# A minibinder against a TipAS antibiotic-recognition domain

The surface covered by our binder is a largely nonpolar stretch of a TipAS antibiotic-recognition domain protein from Terricaulis silvestris, bordered by charged side chains and the start of the target's chain. The binder has 69 residues and three helices. Nobody has measured binding here: every structure and outcome comes from a computer prediction.

Target sequence: MSGGQARLMALVEKNYTAEQRQKMQQLPRQEELRINAGWDSLFEDIAKLGPDPDTRSAKAQELGKRAHALLKDFSQGDAGIFTSAVAMNRDIARDPDLARLRGQEYWPFIDKVLTDLKLIDRA

Starting binder: SKEEALREVKELYERAMEGPVFDWHASFAFFEALRRLRALYADDEELRRVFDEFERRLDEAFEEELRRR

Modelled complex:
Amino acid sequence: MSGGQARLMALVEKNYTAEQRQKMQQLPRQEELRINAGWDSLFEDIAKLGPDPDTRSAKAQELGKRAHALLKDFSQGDAGIFTSAVAMNRDIARDPDLARLRGQEYWPFIDKVLTDLKLIDRA
Amino acid sequence: SKEEALREVKELYERAMEGPVFDWHASFAFFEALRRLRALYADDEELRRVFDEFERRLDEAFEEELRRR
Repeated sequence: MSGGQARLMALVEKNYTAEQRQKMQQLPRQEELRINAGWDSLFEDIAKLGPDPDTRSAKAQELGKRAHALLKDFSQGDAGIFTSAVAMNRDIARDPDLARLRGQEYWPFIDKVLTDLKLIDRA
Repeated sequence: SKEEALREVKELYERAMEGPVFDWHASFAFFEALRRLRALYADDEELRRVFDEFERRLDEAFEEELRRR
């Protein structure tokens, strides 16, 4: 197992219980693919805002609500898993290597928008 | 069975390789399955080589993604 993978797996064990991980493995494959495609589309739209986008604009709020819906779908409506997913993404964004993974560059924007909308707790 | 074990590992590998590299639950499920199956089939040298190759490919794809960024 590579060093970056080992750190990612350690973050998984830190942020998710065994029961949560088991429930997440039950996510149907078609739903997983739809969610992943939704994230890709969202990242493309965030990128179109350019550098340092306004996190309070109507467009930012729309994009944040799309992110919120994707997180809810990923969590299968489980509030504990939703909270764990937010914490996981925050930890990834703070890791010097893992923060370079595709899409993770947008997490600080998503985090700020969702926090401002009071859809997630402040870090 | 040996055939079911190979199918499980292949499916988890494919999920991990198809999604965003940060799709941790497929990767985590893959490594958990490998741990269990390596113990269950500890005496099967052919399966061990197959498990090692899937693991190697997943690790390389992950490290390649980090290098690309």

## The edges of the interface

Binder E18, in the loop after helix 1, forms a salt bridge with target R29. Should we consider E18D a predicted downgrade from the starting design? No, it is essentially a lateral move. The shorter aspartate makes the same bridge, and we keep the starting design.

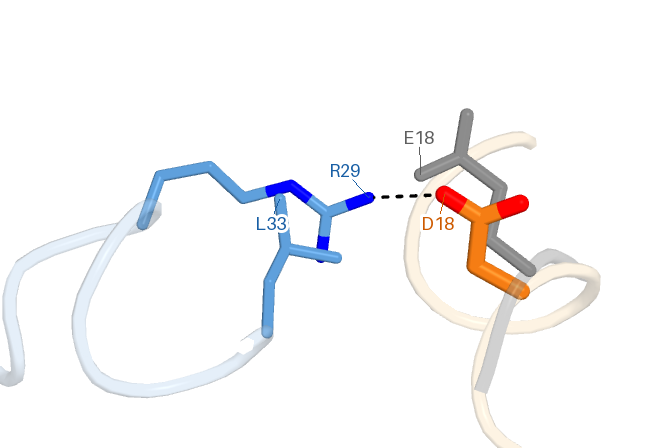
E18D near target R29 and L33, with the old side chain gray, the new one orange and target residues blue. Throughout, dashed lines are the polar contacts of just the one model drawn; the text counts only contacts that most of the models share.

Binder E55, in helix 3, only grazes target M1. Does E55P increase predicted binding, decrease it or leave it unchanged? It decreases it, so glutamate stays. Proline finds no lasting partner, and binder R69 loses its hydrogen bond to the backbone of target R100. Lacking a backbone NH, proline probably disturbs the helix.

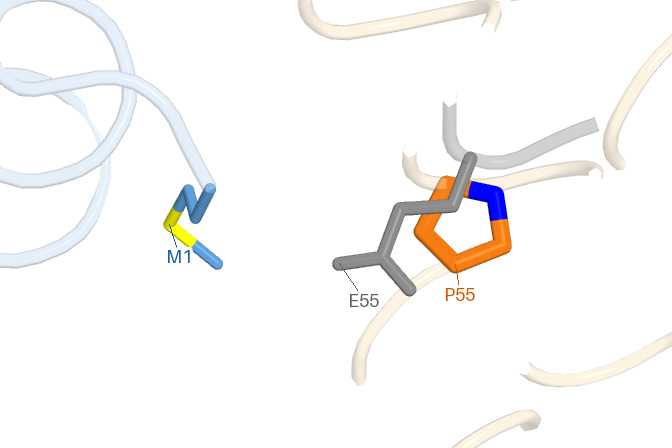
E55P shown with target M1.

Binder R15, in helix 1, pairs with target E32 but also lies against the like-charged target R29. Does R15F outperform the best design so far? No, they are predicted to perform alike, and arginine stays. The ring rests on target E32 and L33. Removing an attraction and a repulsion together may roughly cancel.

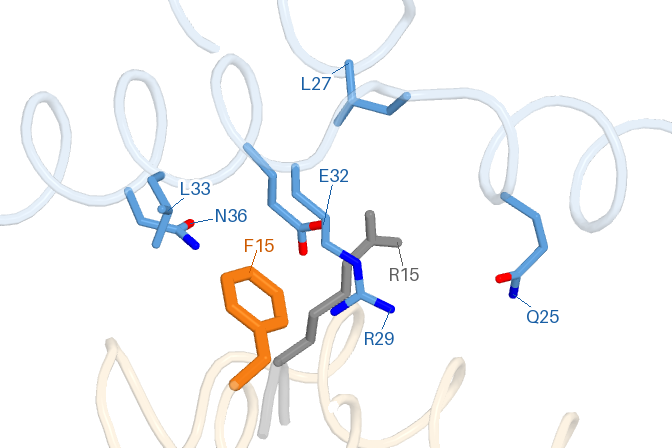
R15F among target residues including R29, E32 and L33.

## Helix 2 and the target's first helix

Binder F28, in helix 2, lies against target M9, V12, E13 and R21. Where would you sort F28Y: stronger binder, weaker binder or no change? It is a predicted stronger binder and becomes the best design so far. Tyrosine keeps those neighbors and adds a hydrogen bond to target E13. A ring tipped with a hydroxyl seems to suit a site that is part greasy and part charged.

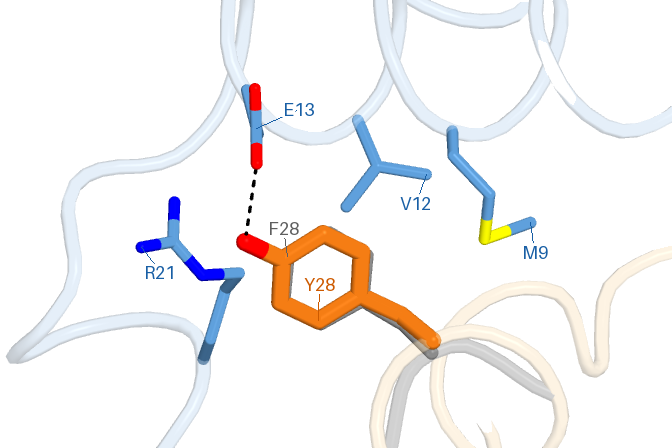
F28Y with target M9, V12, E13 and R21.

Binder D59, in helix 3, sits against target M1 and S2 and hydrogen-bonds to their backbone. Is D59I a downgrade? Yes, the prediction says so, and we keep aspartate. Isoleucine touches the same residues, but its side chain cannot accept hydrogen bonds, which likely explains the loss. Binder E55 also loses its bond to the backbone of target M1.

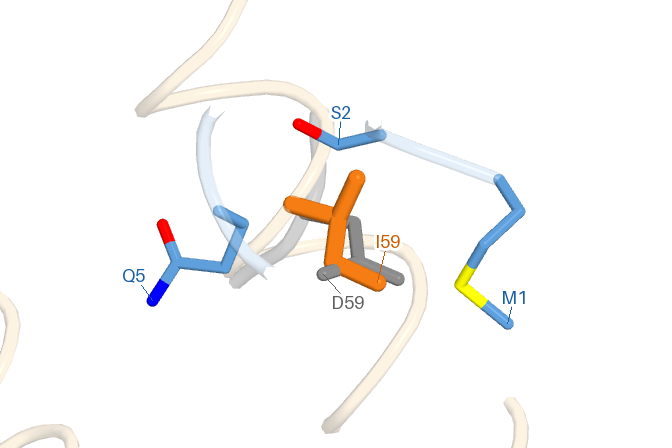
D59I beside target M1, S2 and Q5.

Binder Y28 spans target M9, V12 and R21 and bonds to target E13. How would you classify the effect of Y28L on predicted binding? It is sharply decreased, so tyrosine remains. Leucine retains target V12 and R21 but loses M9 and E13. It appears too short to cover the site, and it has no hydroxyl.

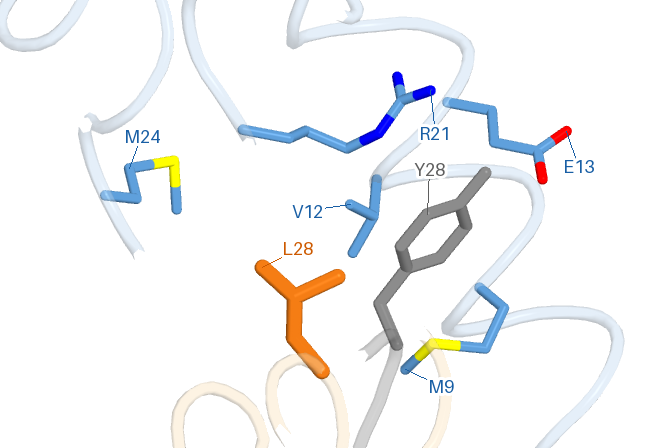
Y28L with target M9, V12, E13, R21 and M24.

## Helix 3 and the loop before helix 2

Binder R67, near the end of helix 3, only brushes target R100. Does R67F beat the best design so far? No, the two are predicted to bind alike, and we leave it aside. Phenylalanine is just as remote from the target, so it probably has little to offer.

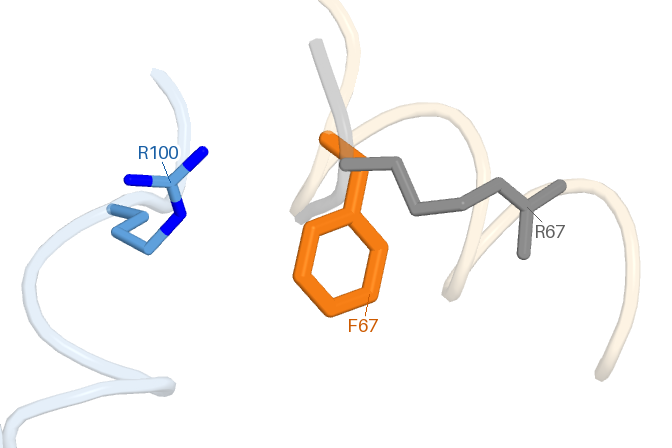
R67F near target R100.

Binder F22, in the loop before helix 2, touches target W39, F43, N89 and Q104. Is F22H a stronger binder, a weaker one or neither? The prediction is essentially no change, and phenylalanine stays. Histidine lies against target R102 instead. Trading partners at so little cost suggests that this loop has more than one workable arrangement.

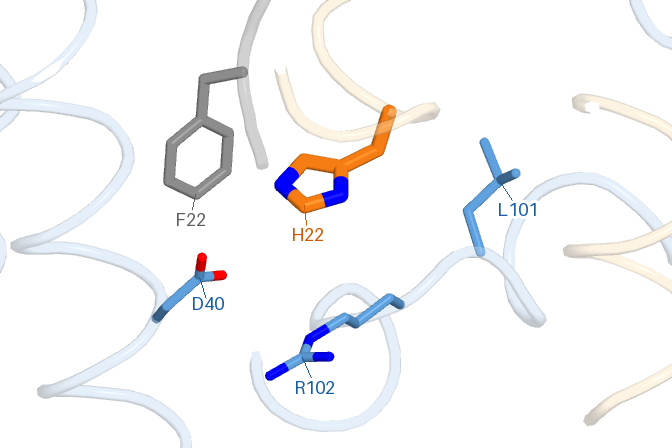
F22H with target D40, L101 and R102, the old binder overlaid on the new pose.

Back at binder R67, with its glancing approach to target R100, should R67M count as a downgrade? No, it is a predicted sideways step, and we retain arginine. Methionine also hardly reaches the target. Charged, aromatic and flexible nonpolar side chains all fare similarly, as we might expect at the fringe of an interface.

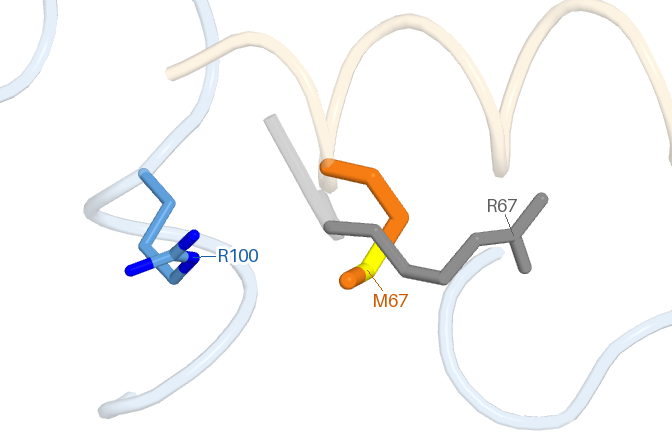
R67M near target R100.

Binder D59 hydrogen-bonds to the backbone of target M1 and S2. Does D59L raise predicted binding, lower it or leave it alone? It lowers it, so aspartate stays. Leucine touches target M1 and Q5, but the backbone bonds vanish, including the one from binder E55. Leucine and isoleucine both fall short, which points to missing polarity more than to a particular shape.

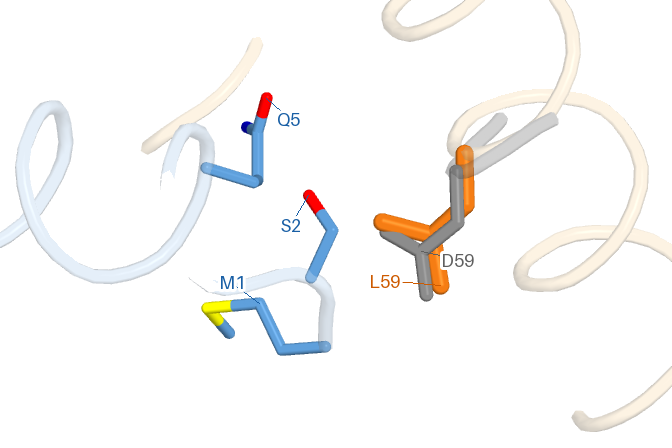
D59L beside target M1, S2 and Q5.

Binder E65, in helix 3, rests against target L101 and hydrogen-bonds to the backbone of target R102. Does E65D outperform the best design so far? Yes, it is predicted to, and we carry it forward along with Y28. Aspartate gives up the L101 contact, keeps the backbone bond and adds a salt bridge with R102. The shorter side chain apparently places its carboxylate where it can serve both purposes.

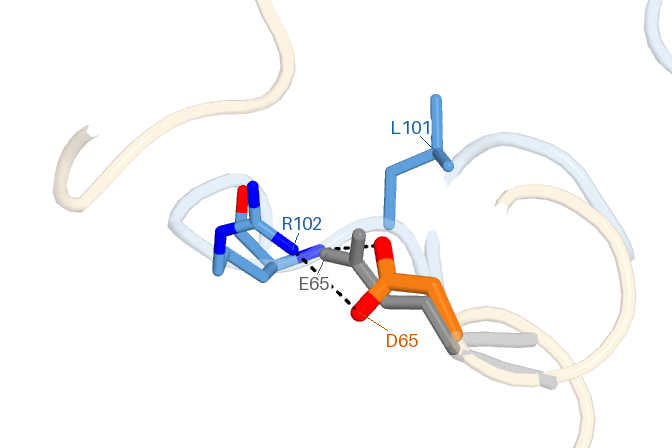
E65D with target L101 and R102.

Next door, binder L66 nestles against target R100 and L101, with a backbone hydrogen bond to R100. Which bin takes L66F: stronger, weaker or unchanged? It is a much weaker binder in the prediction, and leucine stays. The ring reaches target D97 as well, but the backbone bond goes, as does that between binder G19 and target R102. The extra bulk probably pushes this target segment out of position.

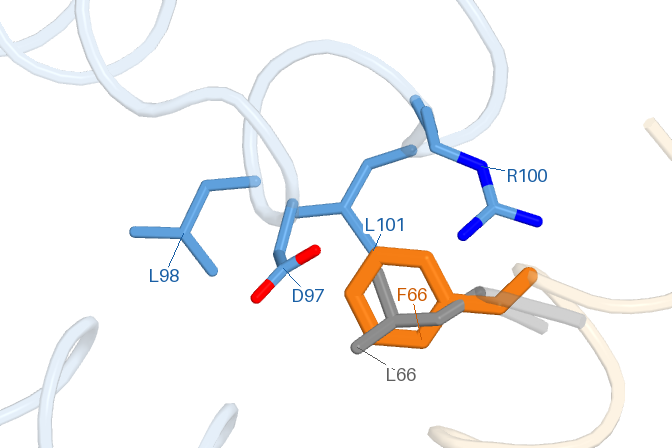
L66F with target D97, L98, R100 and L101.

## Helix 2 and the loop leading into it

Binder Y28 contacts target M9, V12, E13 and R21, with its hydroxyl bonded to E13. Would Y28M be a downgrade? Yes, a large predicted one, so we keep tyrosine. Methionine touches target V12, R21 and M24 and, like leucine, abandons M9 and E13. Taken together, the variants suggest that the ring supplies coverage and the hydroxyl adds a further benefit.

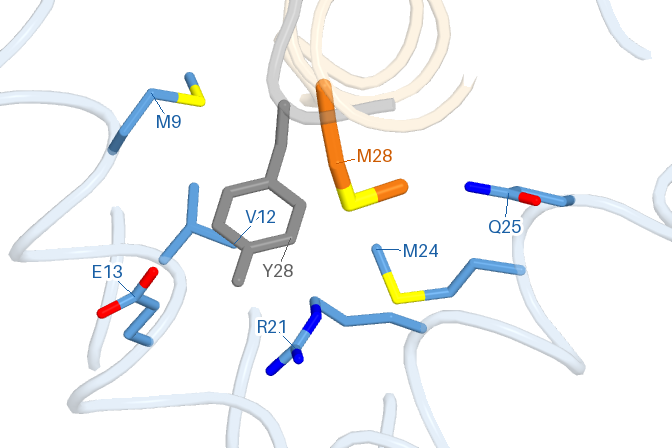
Y28M among target residues including M9, V12, E13, R21 and M24.

Binder E18 still forms its salt bridge with target R29. With Y28 and D65 now present, is predicted binding increased, decreased or unchanged by E18D? It is decreased, and glutamate stays. The bridge survives, while binder V21 picks up target R102, G103 and Q104, and binder D59 loses some contact with target S2. These shifts do not clearly explain the drop, but we see that a replacement can be neutral in one design and costly in another.

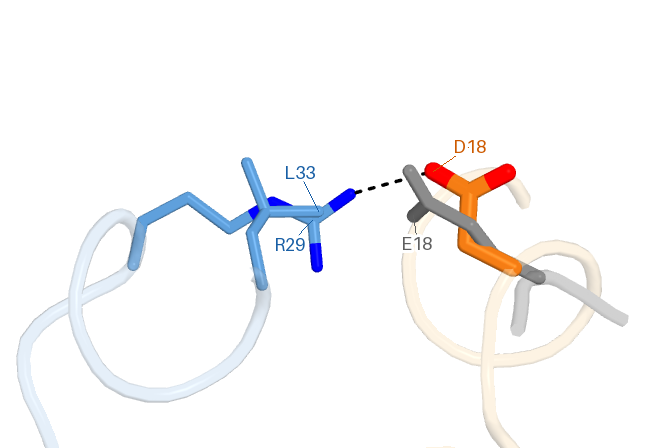
E18D near target R29 and L33, in the binder carrying Y28 and D65.

Binder E32, in helix 2, makes only faint contact with target Q25. Does E32H outperform the best design so far? No, it is predicted to do far worse, and we discard it. Histidine has no stable partner, and binder G19, V21 and F31 lose contacts with target R102, F43 and M9, respectively. The local contacts cannot account for so large an effect, though a wider shift in the pose might.

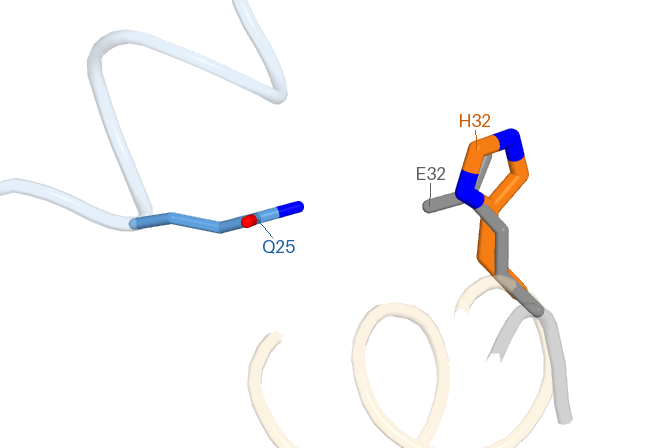
E32H shown with target Q25.

Binder W24, at the start of helix 2, sits among target L8, V12, M88 and I92. Do we file W24I under stronger, weaker or no change? It goes under much weaker predicted binding, so tryptophan stays. Isoleucine reaches only target L8, and binder G19 and V21 again lose their contacts with target R102 and F43. The smaller side chain most likely leaves a hydrophobic pocket underfilled.

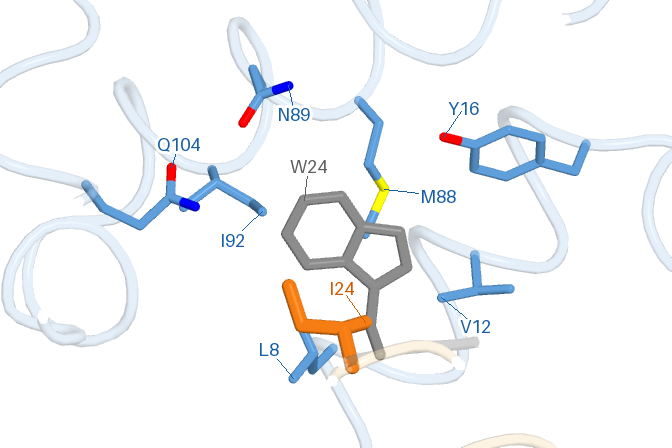
W24I among target residues including L8, V12, M88 and I92.

## The whole interface

The best design overall carries F28Y and E65D. It is predicted to bind far better than the starting design, and its interface is modelled with confidence.

Final binder: SKEEALREVKELYERAMEGPVFDWHASYAFFEALRRLRALYADDEELRRVFDEFERRLDEAFEEDLRRR

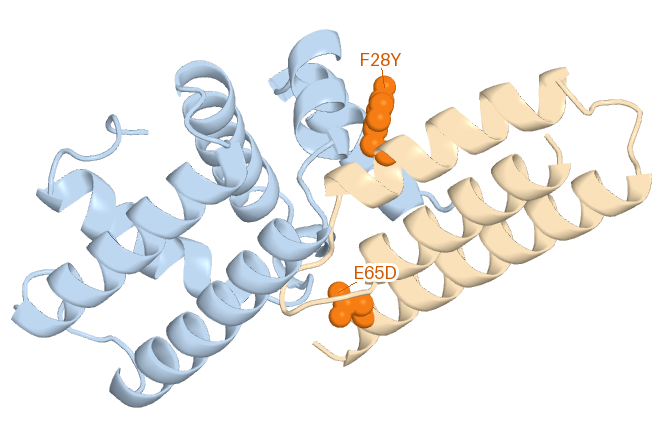
The final complex, with the target pale blue, the binder pale orange and the side chains changed by F28Y and E65D as orange spheres.

What, then, does this target want? On binder helix 2, the predictions favor large aromatics: tryptophan at 24 for the pocket around target L8, V12, M88 and I92, and tyrosine at 28 to cover target M9 and V12 while bonding to E13. Binder H25, F31 and F62 also make broad contacts, though none is varied here.

On binder helix 3, they favor aspartate at 59 for the backbone of target M1 and S2, aspartate at 65 for target R102, and leucine at 66 against target R100 and L101. Glutamate is the safer choice at binder position 18, opposite target R29, while binder positions 15, 22 and 67 tolerate the replacements tried.

The predictions argue against aliphatic side chains at binder positions 24, 28 and 59, a bulky ring at 66, proline at 55 and histidine at 32. Those last two replacements show that a position can matter even when it scarcely meets the target.